User: Which surface of human Centromere protein M does this nanobody cover?

Target: MSVLRPLDKLPGLNTATILLVGTEDALLQQLADSMLKEDCASELKVHLAKSLPLPSSVNRPRIDLIVFVVNLHSKYSLQNTEESLRHVDASFFLGKVCFLATGAGRESHCSIHRHTVVKLAHTYQSPLLYCDLEVEGFRATMAQRLVRVLQICAGHVPGVSALNLLSLLRSSEGPSLEDL

Starting binder: EVQLLESGGGEVQPGGSLRLSCAASGFTVSSYLMSWYRQAPGKQREWVSTIWQSGGTNYAESVKGRFTISRDNAKNTLYLQMSSLRAEDTAVYYCAKSDGYESEGVVIIGKPDYWGQGTLVTVKP

Backbone model:
Amino acid sequence: MSVLRPLDKLPGLNTATILLVGTEDALLQQLADSMLKEDCASELKVHLAKSLPLPSSVNRPRIDLIVFVVNLHSKYSLQNTEESLRHVDASFFLGKVCFLATGAGRESHCSIHRHTVVKLAHTYQSPLLYCDLEVEGFRATMAQRLVRVLQICAGHVPGVSALNLLSLLRSSEGPSLEDL
Amino acid sequence: EVQLLESGGGEVQPGGSLRLSCAASGFTVSSYLMSWYRQAPGKQREWVSTIWQSGGTNYAESVKGRFTISRDNAKNTLYLQMSSLRAEDTAVYYCAKSDGYESEGVVIIGKPDYWGQGTLVTVKP
């Protein structure tokens, strides 16, 4: 289980680090590309992993936000997410975890997996977002949204905490990050 | 010392082709995420294409199907093959190396930390 460490005293306090977890390598890469090209003040770092726990050879990285990318048409994706969640420290579920479900535009099998993802998000008290990540326009909009959420989770947005954001997201179906 | 040197820019007619090169020194191109960006006059620099350490590639929608990113590890060189060029492709093209690495199936990426000087591509009206 990863343990968050205090920020380094060196010039790097402006760093905001997101961990994308999922079995869809191409979608994770495309989302990371979209996020990294966003013009923002924070120094963004993106970690991509298929599953948790992270390999022991990887230093215990500071992570400000974990996003589980779930393909609604893949039982493997869902099982991988369920297993990975067992390796996340409880403190992350205070507003530093988000579920991002993709593939909602297809009907077959989707409704069963959607129910499971909704249940997971409820169980872990974490927001659930939907995005067809294969569509560049939707992916770009979601990337902007995730960069803003990441900045909040990293403490780079004055007056907003991850817990405040979580409350806002829970109280409405997908509030716009522009409202914050 | 990390250095990136772009070449291959020039003037071309609409529908034409060019191949841009980016000679790298001070690091191994296959060990890092490498990208092409471009900046048209009066506009902000925009992402064009990325090649990942694994060899996977991604493209901006505006160039998908027309541009191909590749690398030659023996020459430590990144390429951008451009075809079906349009007037809106006119820009200074930059090669970029991202901060980051890959270890044991975990990929870590930052924003570009080294840039080339750029090479001008002009597509005549």

Advisor: It covers an exposed strand around target residues Lys45 to Leu48, a helix carrying Asp33 and Leu36, and a loop with Pro55 and Val58. All structures and binding outcomes here are computed rather than measured. Numbering is sequential along each chain and follows no antibody scheme.

User: Does leucine in place of the binder's Ile108 strengthen or weaken the complex?

Advisor: It weakens the predicted complex. Both side chains at this CDR3 position rest on target His47, so that contact does not explain the drop. Elsewhere, binder Ser54 gains a hydrogen bond to target Gln29, but binder Trp47 leaves target Asp33, and binder Asp99 loses its salt bridge to target Lys45. Ile108 stays.

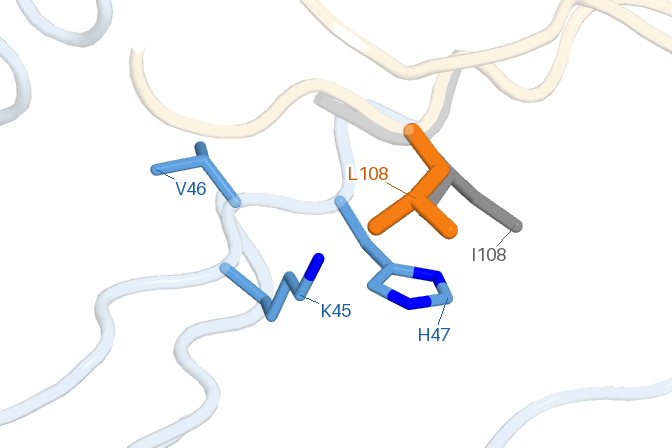
Leucine (orange) in place of Ile108 (gray), with target Lys45, Val46 and His47 in blue. The close-ups each come from a single predicted structure, whose polar contacts are dashed; the text goes by what most predictions agree on, which may be fewer bonds.

User: Does isoleucine in place of Ser103 make the binder stick better?

Advisor: No, predicted binding stays roughly where it was. This CDR3 serine only grazes target Ser57 and Val58, whereas isoleucine sits against Val58. Binder Arg45 gains a salt bridge to target Asp33 while binder Asp99 loses its own, so the changes may cancel. The substitution is not kept.

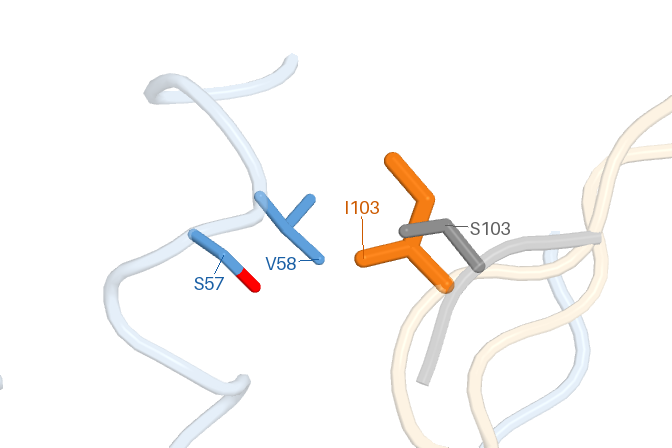
Isoleucine in place of Ser103, with target Ser57 and Val58.

User: Does glutamine in place of Trp52 improve the binder's affinity?

Advisor: Yes, predicted affinity improves. The CDR2 tryptophan lies against target Gln29, Ala32, Asp33 and Leu48 and hydrogen-bonds to Asp33, while glutamine makes no lasting contact. Binder Asn58 now meets target Asp25, suggesting that removing the bulky ring lets the nanobody settle differently. This becomes the best design so far.

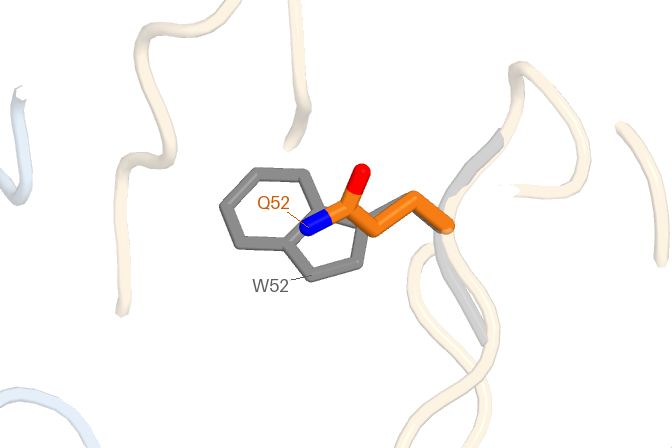
Glutamine in place of Trp52, with the old binder laid onto the new pose and no target residue near enough to draw.

User: Does glutamate in place of Ile108 make that a better or a worse binder?

Advisor: Neither; it is predicted to stay comparable. Glutamate still leans on target His47, while binder Glu104 trades its hydrogen bond to target Ser57 for contact with target Val58. Since leucine fares worse, though on the starting design, hydrophobicity alone seems a poor guide here. Ile108 remains.

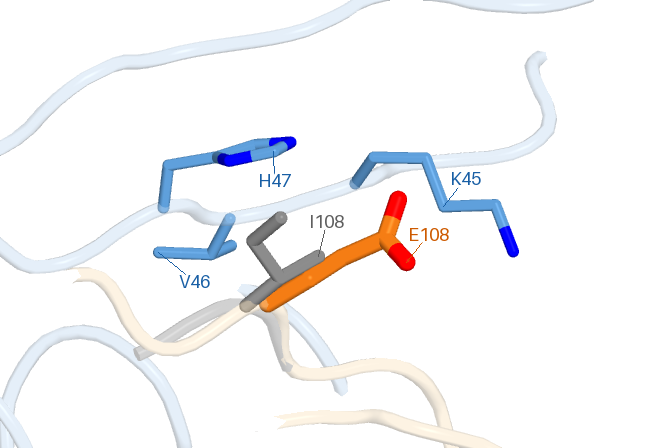
Glutamate in place of Ile108, with target Lys45, Val46 and His47.

User: Is the complex stronger or weaker with phenylalanine in place of binder Glu104?

Advisor: Weaker, as modelled. This CDR3 glutamate touches target Pro55 and hydrogen-bonds to target Ser57. The ring touches both but cannot make that bond, and binder Val106 loses hold of Pro55. A polar group probably suits this spot better, and Glu104 stays.

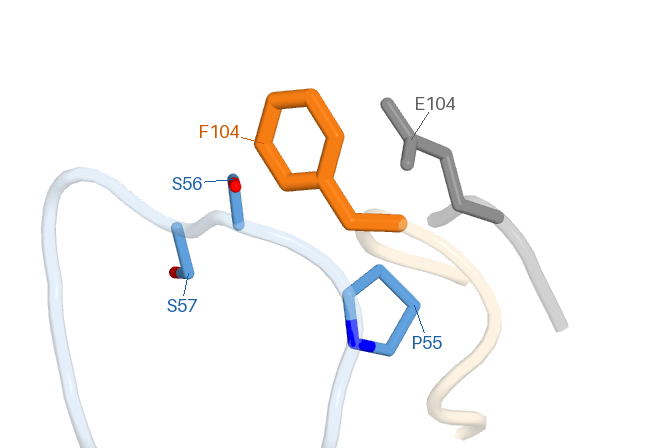
Phenylalanine in place of Glu104, with target Pro55, Ser56 and Ser57.

User: Does tryptophan in place of Tyr59 help the binder stick?

Advisor: No, it makes predicted binding worse. Either ring at this CDR2 position only brushes target Ala26, so the effect may be indirect. Hydrogen bonds appear elsewhere, but binder Glu104 loses its bond to target Ser57 and binder Lys111 leaves target Leu36. Tyr59 is retained.

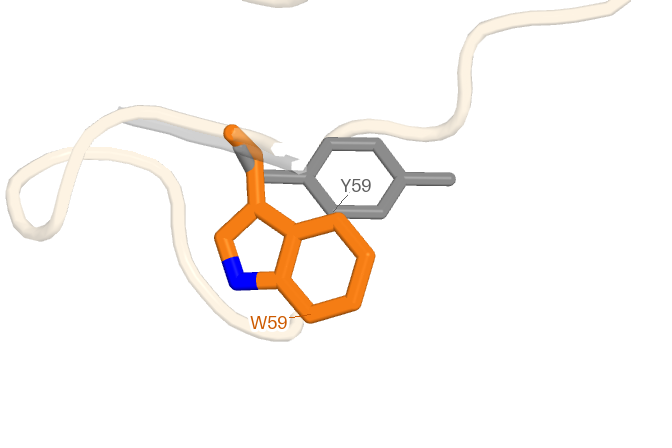
Tryptophan in place of Tyr59, with no target residue near enough to draw.

User: Does affinity rise with tyrosine in place of binder Asn58?

Advisor: No, predicted affinity drops sharply. This CDR2 asparagine nestles against target Asp25 and hydrogen-bonds to its backbone. With tyrosine, the binder cannot be placed reliably, so there are no new contacts to interpret. The ring may be too large to replace a short amide, and Asn58 stays.

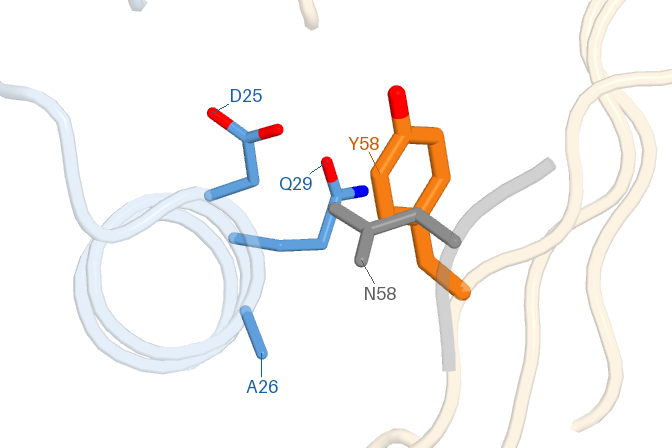
Tyrosine in place of Asn58, with target Asp25, Ala26 and Gln29.

User: Is the binder better or worse with glutamate in place of Ser103?

Advisor: Neither; the prediction is comparable. Serine skims target Pro55 and Val58, and glutamate reaches Val58 more fully. Losses elsewhere, including the bond from binder Glu104 to target Ser57, may offset that. The substitution is set aside.

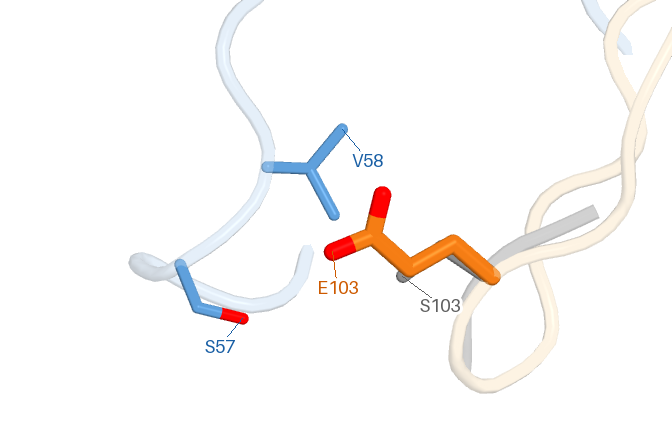
Glutamate in place of Ser103, with target Ser57 and Val58.

User: Does leucine in place of binder Lys111 strengthen or weaken the complex?

Advisor: It is predicted to weaken it greatly. This CDR3 lysine lies against target Leu36. Leucine might seem a natural partner for that nonpolar residue, but this trial yields no trustworthy bound arrangement, leaving the cause unclear. Lys111 stays.

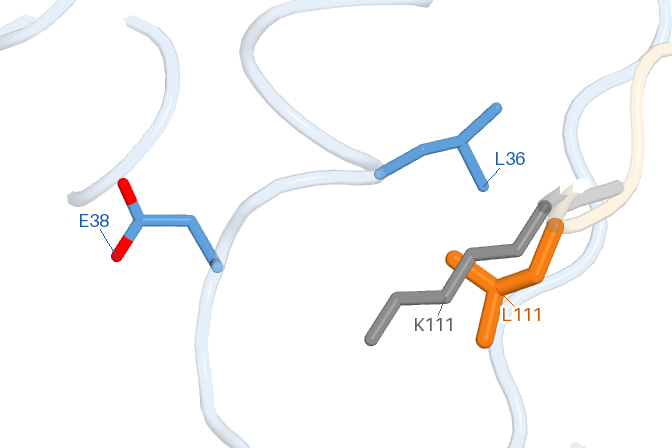
Leucine in place of Lys111, with target Leu36 and Glu38.

User: Does isoleucine in place of Ser103 make the binder stick better now that it carries Gln52?

Advisor: Yes, it improves predicted binding greatly. Isoleucine turns serine's glancing touch into nonpolar packing against target Val58, and binder Glu61 gains a backbone hydrogen bond with target Gln30. Only position 52 distinguishes this from the earlier neutral trial, so the benefit appears to depend on the pose that Gln52 allows. The best design so far now carries both.

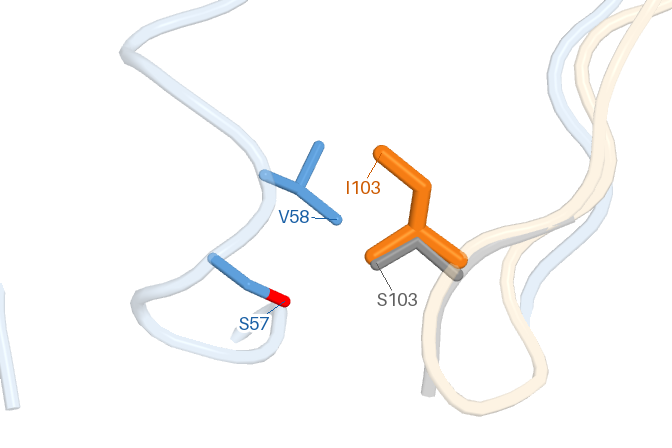
Isoleucine in place of Ser103, with target Ser57 and Val58.

User: Does histidine in place of binder Ile103 improve affinity?

Advisor: No, computed affinity drops. Histidine also contacts target Val58, but neighbouring binder Glu104 loses target Pro55 and Ser57, and binder Glu61 approaches the like-charged target Glu24. Together with the glutamate trial, this suggests that reaching Val58 is not enough and that an aliphatic side chain suits it best. Ile103 stays.

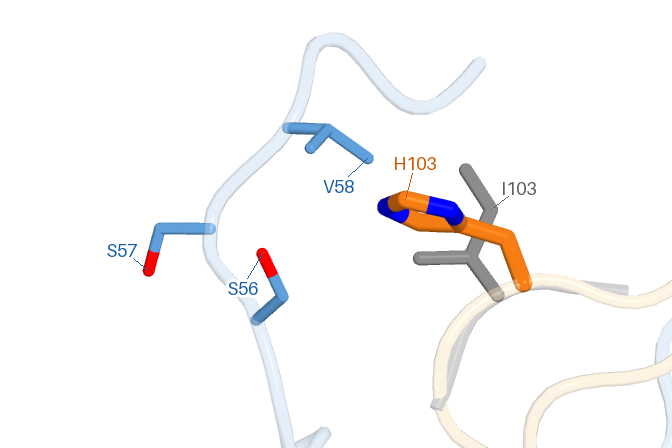
Histidine in place of Ile103, with target Ser56, Ser57 and Val58.

User: Does tryptophan in place of Ile109 give a better or a worse binder?

Advisor: A far worse binder, by prediction. This CDR3 isoleucine fits against target Leu36 and Leu48, with a backbone-to-backbone hydrogen bond to target Val46. Tryptophan keeps that bond and Leu36 but presses on Val46 instead of Leu48. Binder Asn58 and Glu61 lose their hydrogen bonds to target Asp25 and Gln30, as if the bulk shifts the nanobody along the helix. Ile109 remains.

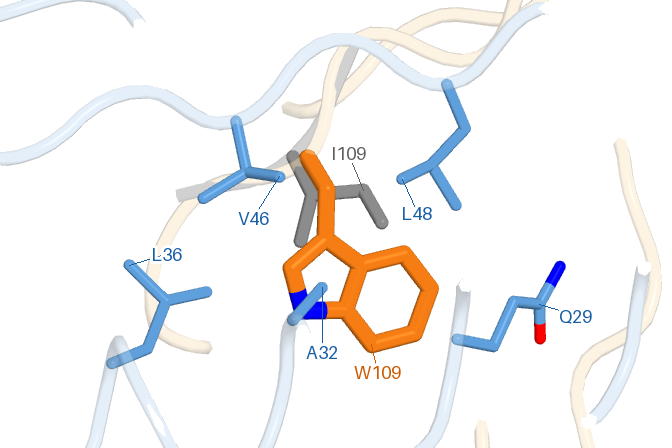
Tryptophan in place of Ile109, with target Gln29, Ala32, Leu36, Val46 and Leu48.

User: Does isoleucine in place of binder Val107 strengthen or weaken the complex?

Advisor: It does neither in the prediction. Both residues at this CDR3 position touch target Leu48 and pair with its backbone. The extra carbon seems to fit without adding anything, so Val107 stays.

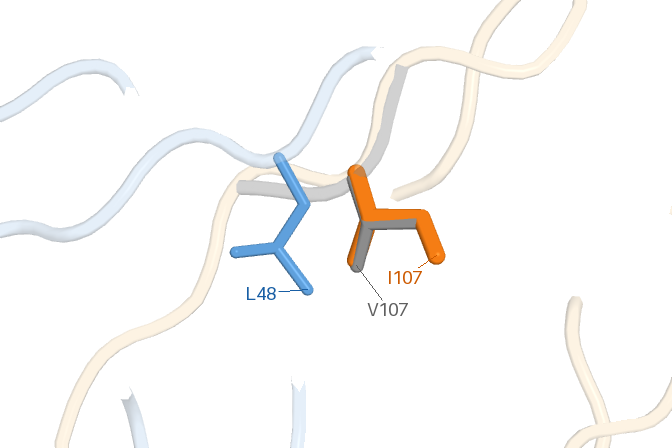
Isoleucine in place of Val107, with target Leu48.

User: Does the binder stick better with phenylalanine in place of Val107?

Advisor: No, modelled binding is far worse. The packing and backbone bond with target Leu48 persist, but binder Asn58 loses target Asp25, and binder Trp47 loses a backbone hydrogen bond with target Asp33. The site apparently has room for isoleucine, while a ring disturbs the wider interface. Val107 is kept.

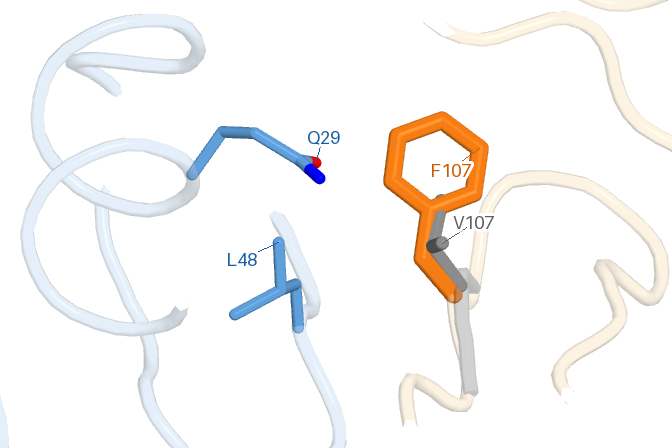
Phenylalanine in place of Val107, with target Gln29 and Leu48.

User: Does threonine in place of binder Gly110 improve affinity?

Advisor: Yes, affinity is expected to improve. This CDR3 glycine lightly touches target Leu36 and Leu44, and threonine is just as marginal against target Leu36 and Lys45. Binder Lys111 even loses its contact with Leu36, so the contacts do not explain the gain. Threonine might stiffen the loop. It joins the best design so far.

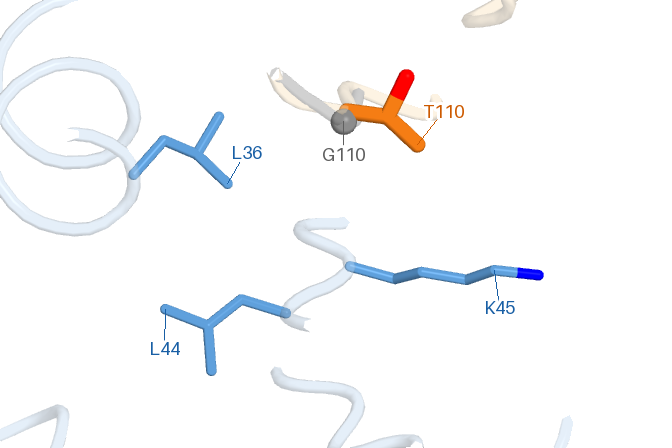
Threonine in place of Gly110, with target Leu36, Leu44 and Lys45.

User: Does glycine in place of Thr50 make the binder better or worse?

Advisor: Far worse, in the prediction. This CDR2 threonine only grazes target Gln29, and glycine has no consistent contact. Binder Asn58 still hydrogen-bonds to target Asp25 but loses its backbone bond and packing there, while binder Val106 leaves target Val58. Threonine may support the binder's own shape, and it stays.

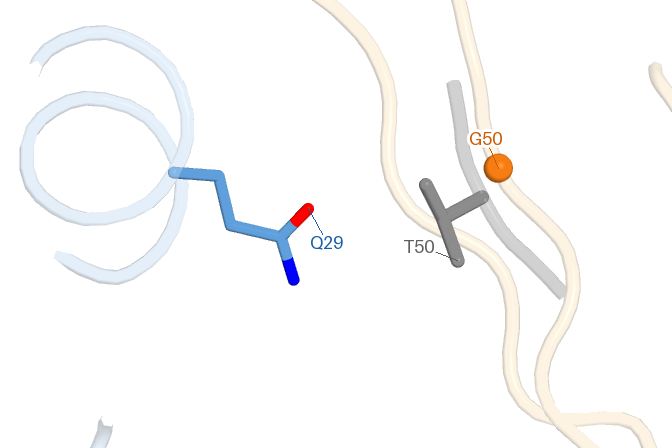
Glycine in place of Thr50, with target Gln29.

User: Which design comes out best overall?

Advisor: The one carrying Gln52, Ile103 and Thr110. It is predicted to bind far better than the starting nanobody, with a confidently modelled interface.

Final binder: EVQLLESGGGEVQPGGSLRLSCAASGFTVSSYLMSWYRQAPGKQREWVSTIQQSGGTNYAESVKGRFTISRDNAKNTLYLQMSSLRAEDTAVYYCAKSDGYEIEGVVIITKPDYWGQGTLVTVKP

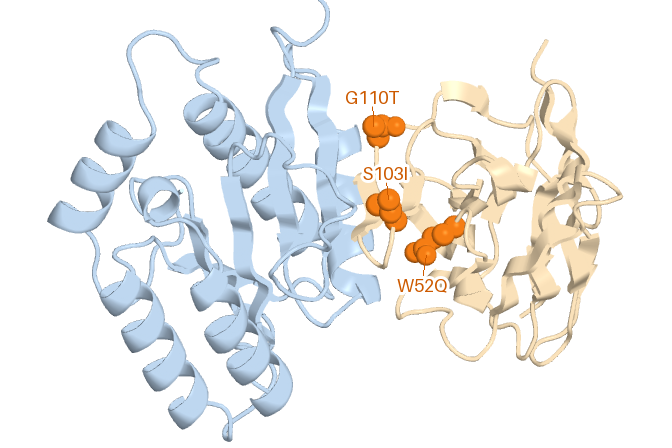
The whole final complex, with the target pale blue, the binder pale orange and the side chains that differ from the start as orange spheres.

User: What does this target want from a binder?

Advisor: The predictions favor a CDR3 that pairs with the target's strand, binder Val107 with target Leu48 and binder Ile109 with target Val46, using modest aliphatic side chains. Between them, position 108 rests on target His47 and tolerates glutamate. At the target's loop, they favor binder Ile103 and Val106 for nonpolar packing on target Val58, and binder Glu104 for a hydrogen bond to target Ser57. Along the helix, binder Trp47 supplies broad contact, and the short amide of binder Asn58 meets the backbone of target Asp25.

They also favor glutamine at binder position 52 and threonine at 50 and 110, although these hardly contact the target. They disfavor aromatic replacements at 58, 104, 107 and 109, histidine at 103, tryptophan at 59, leucine at 108 or 111, and glycine at 50. Added bulk calls for particular care, because a larger side chain can keep its local contacts while the binder loses others farther away.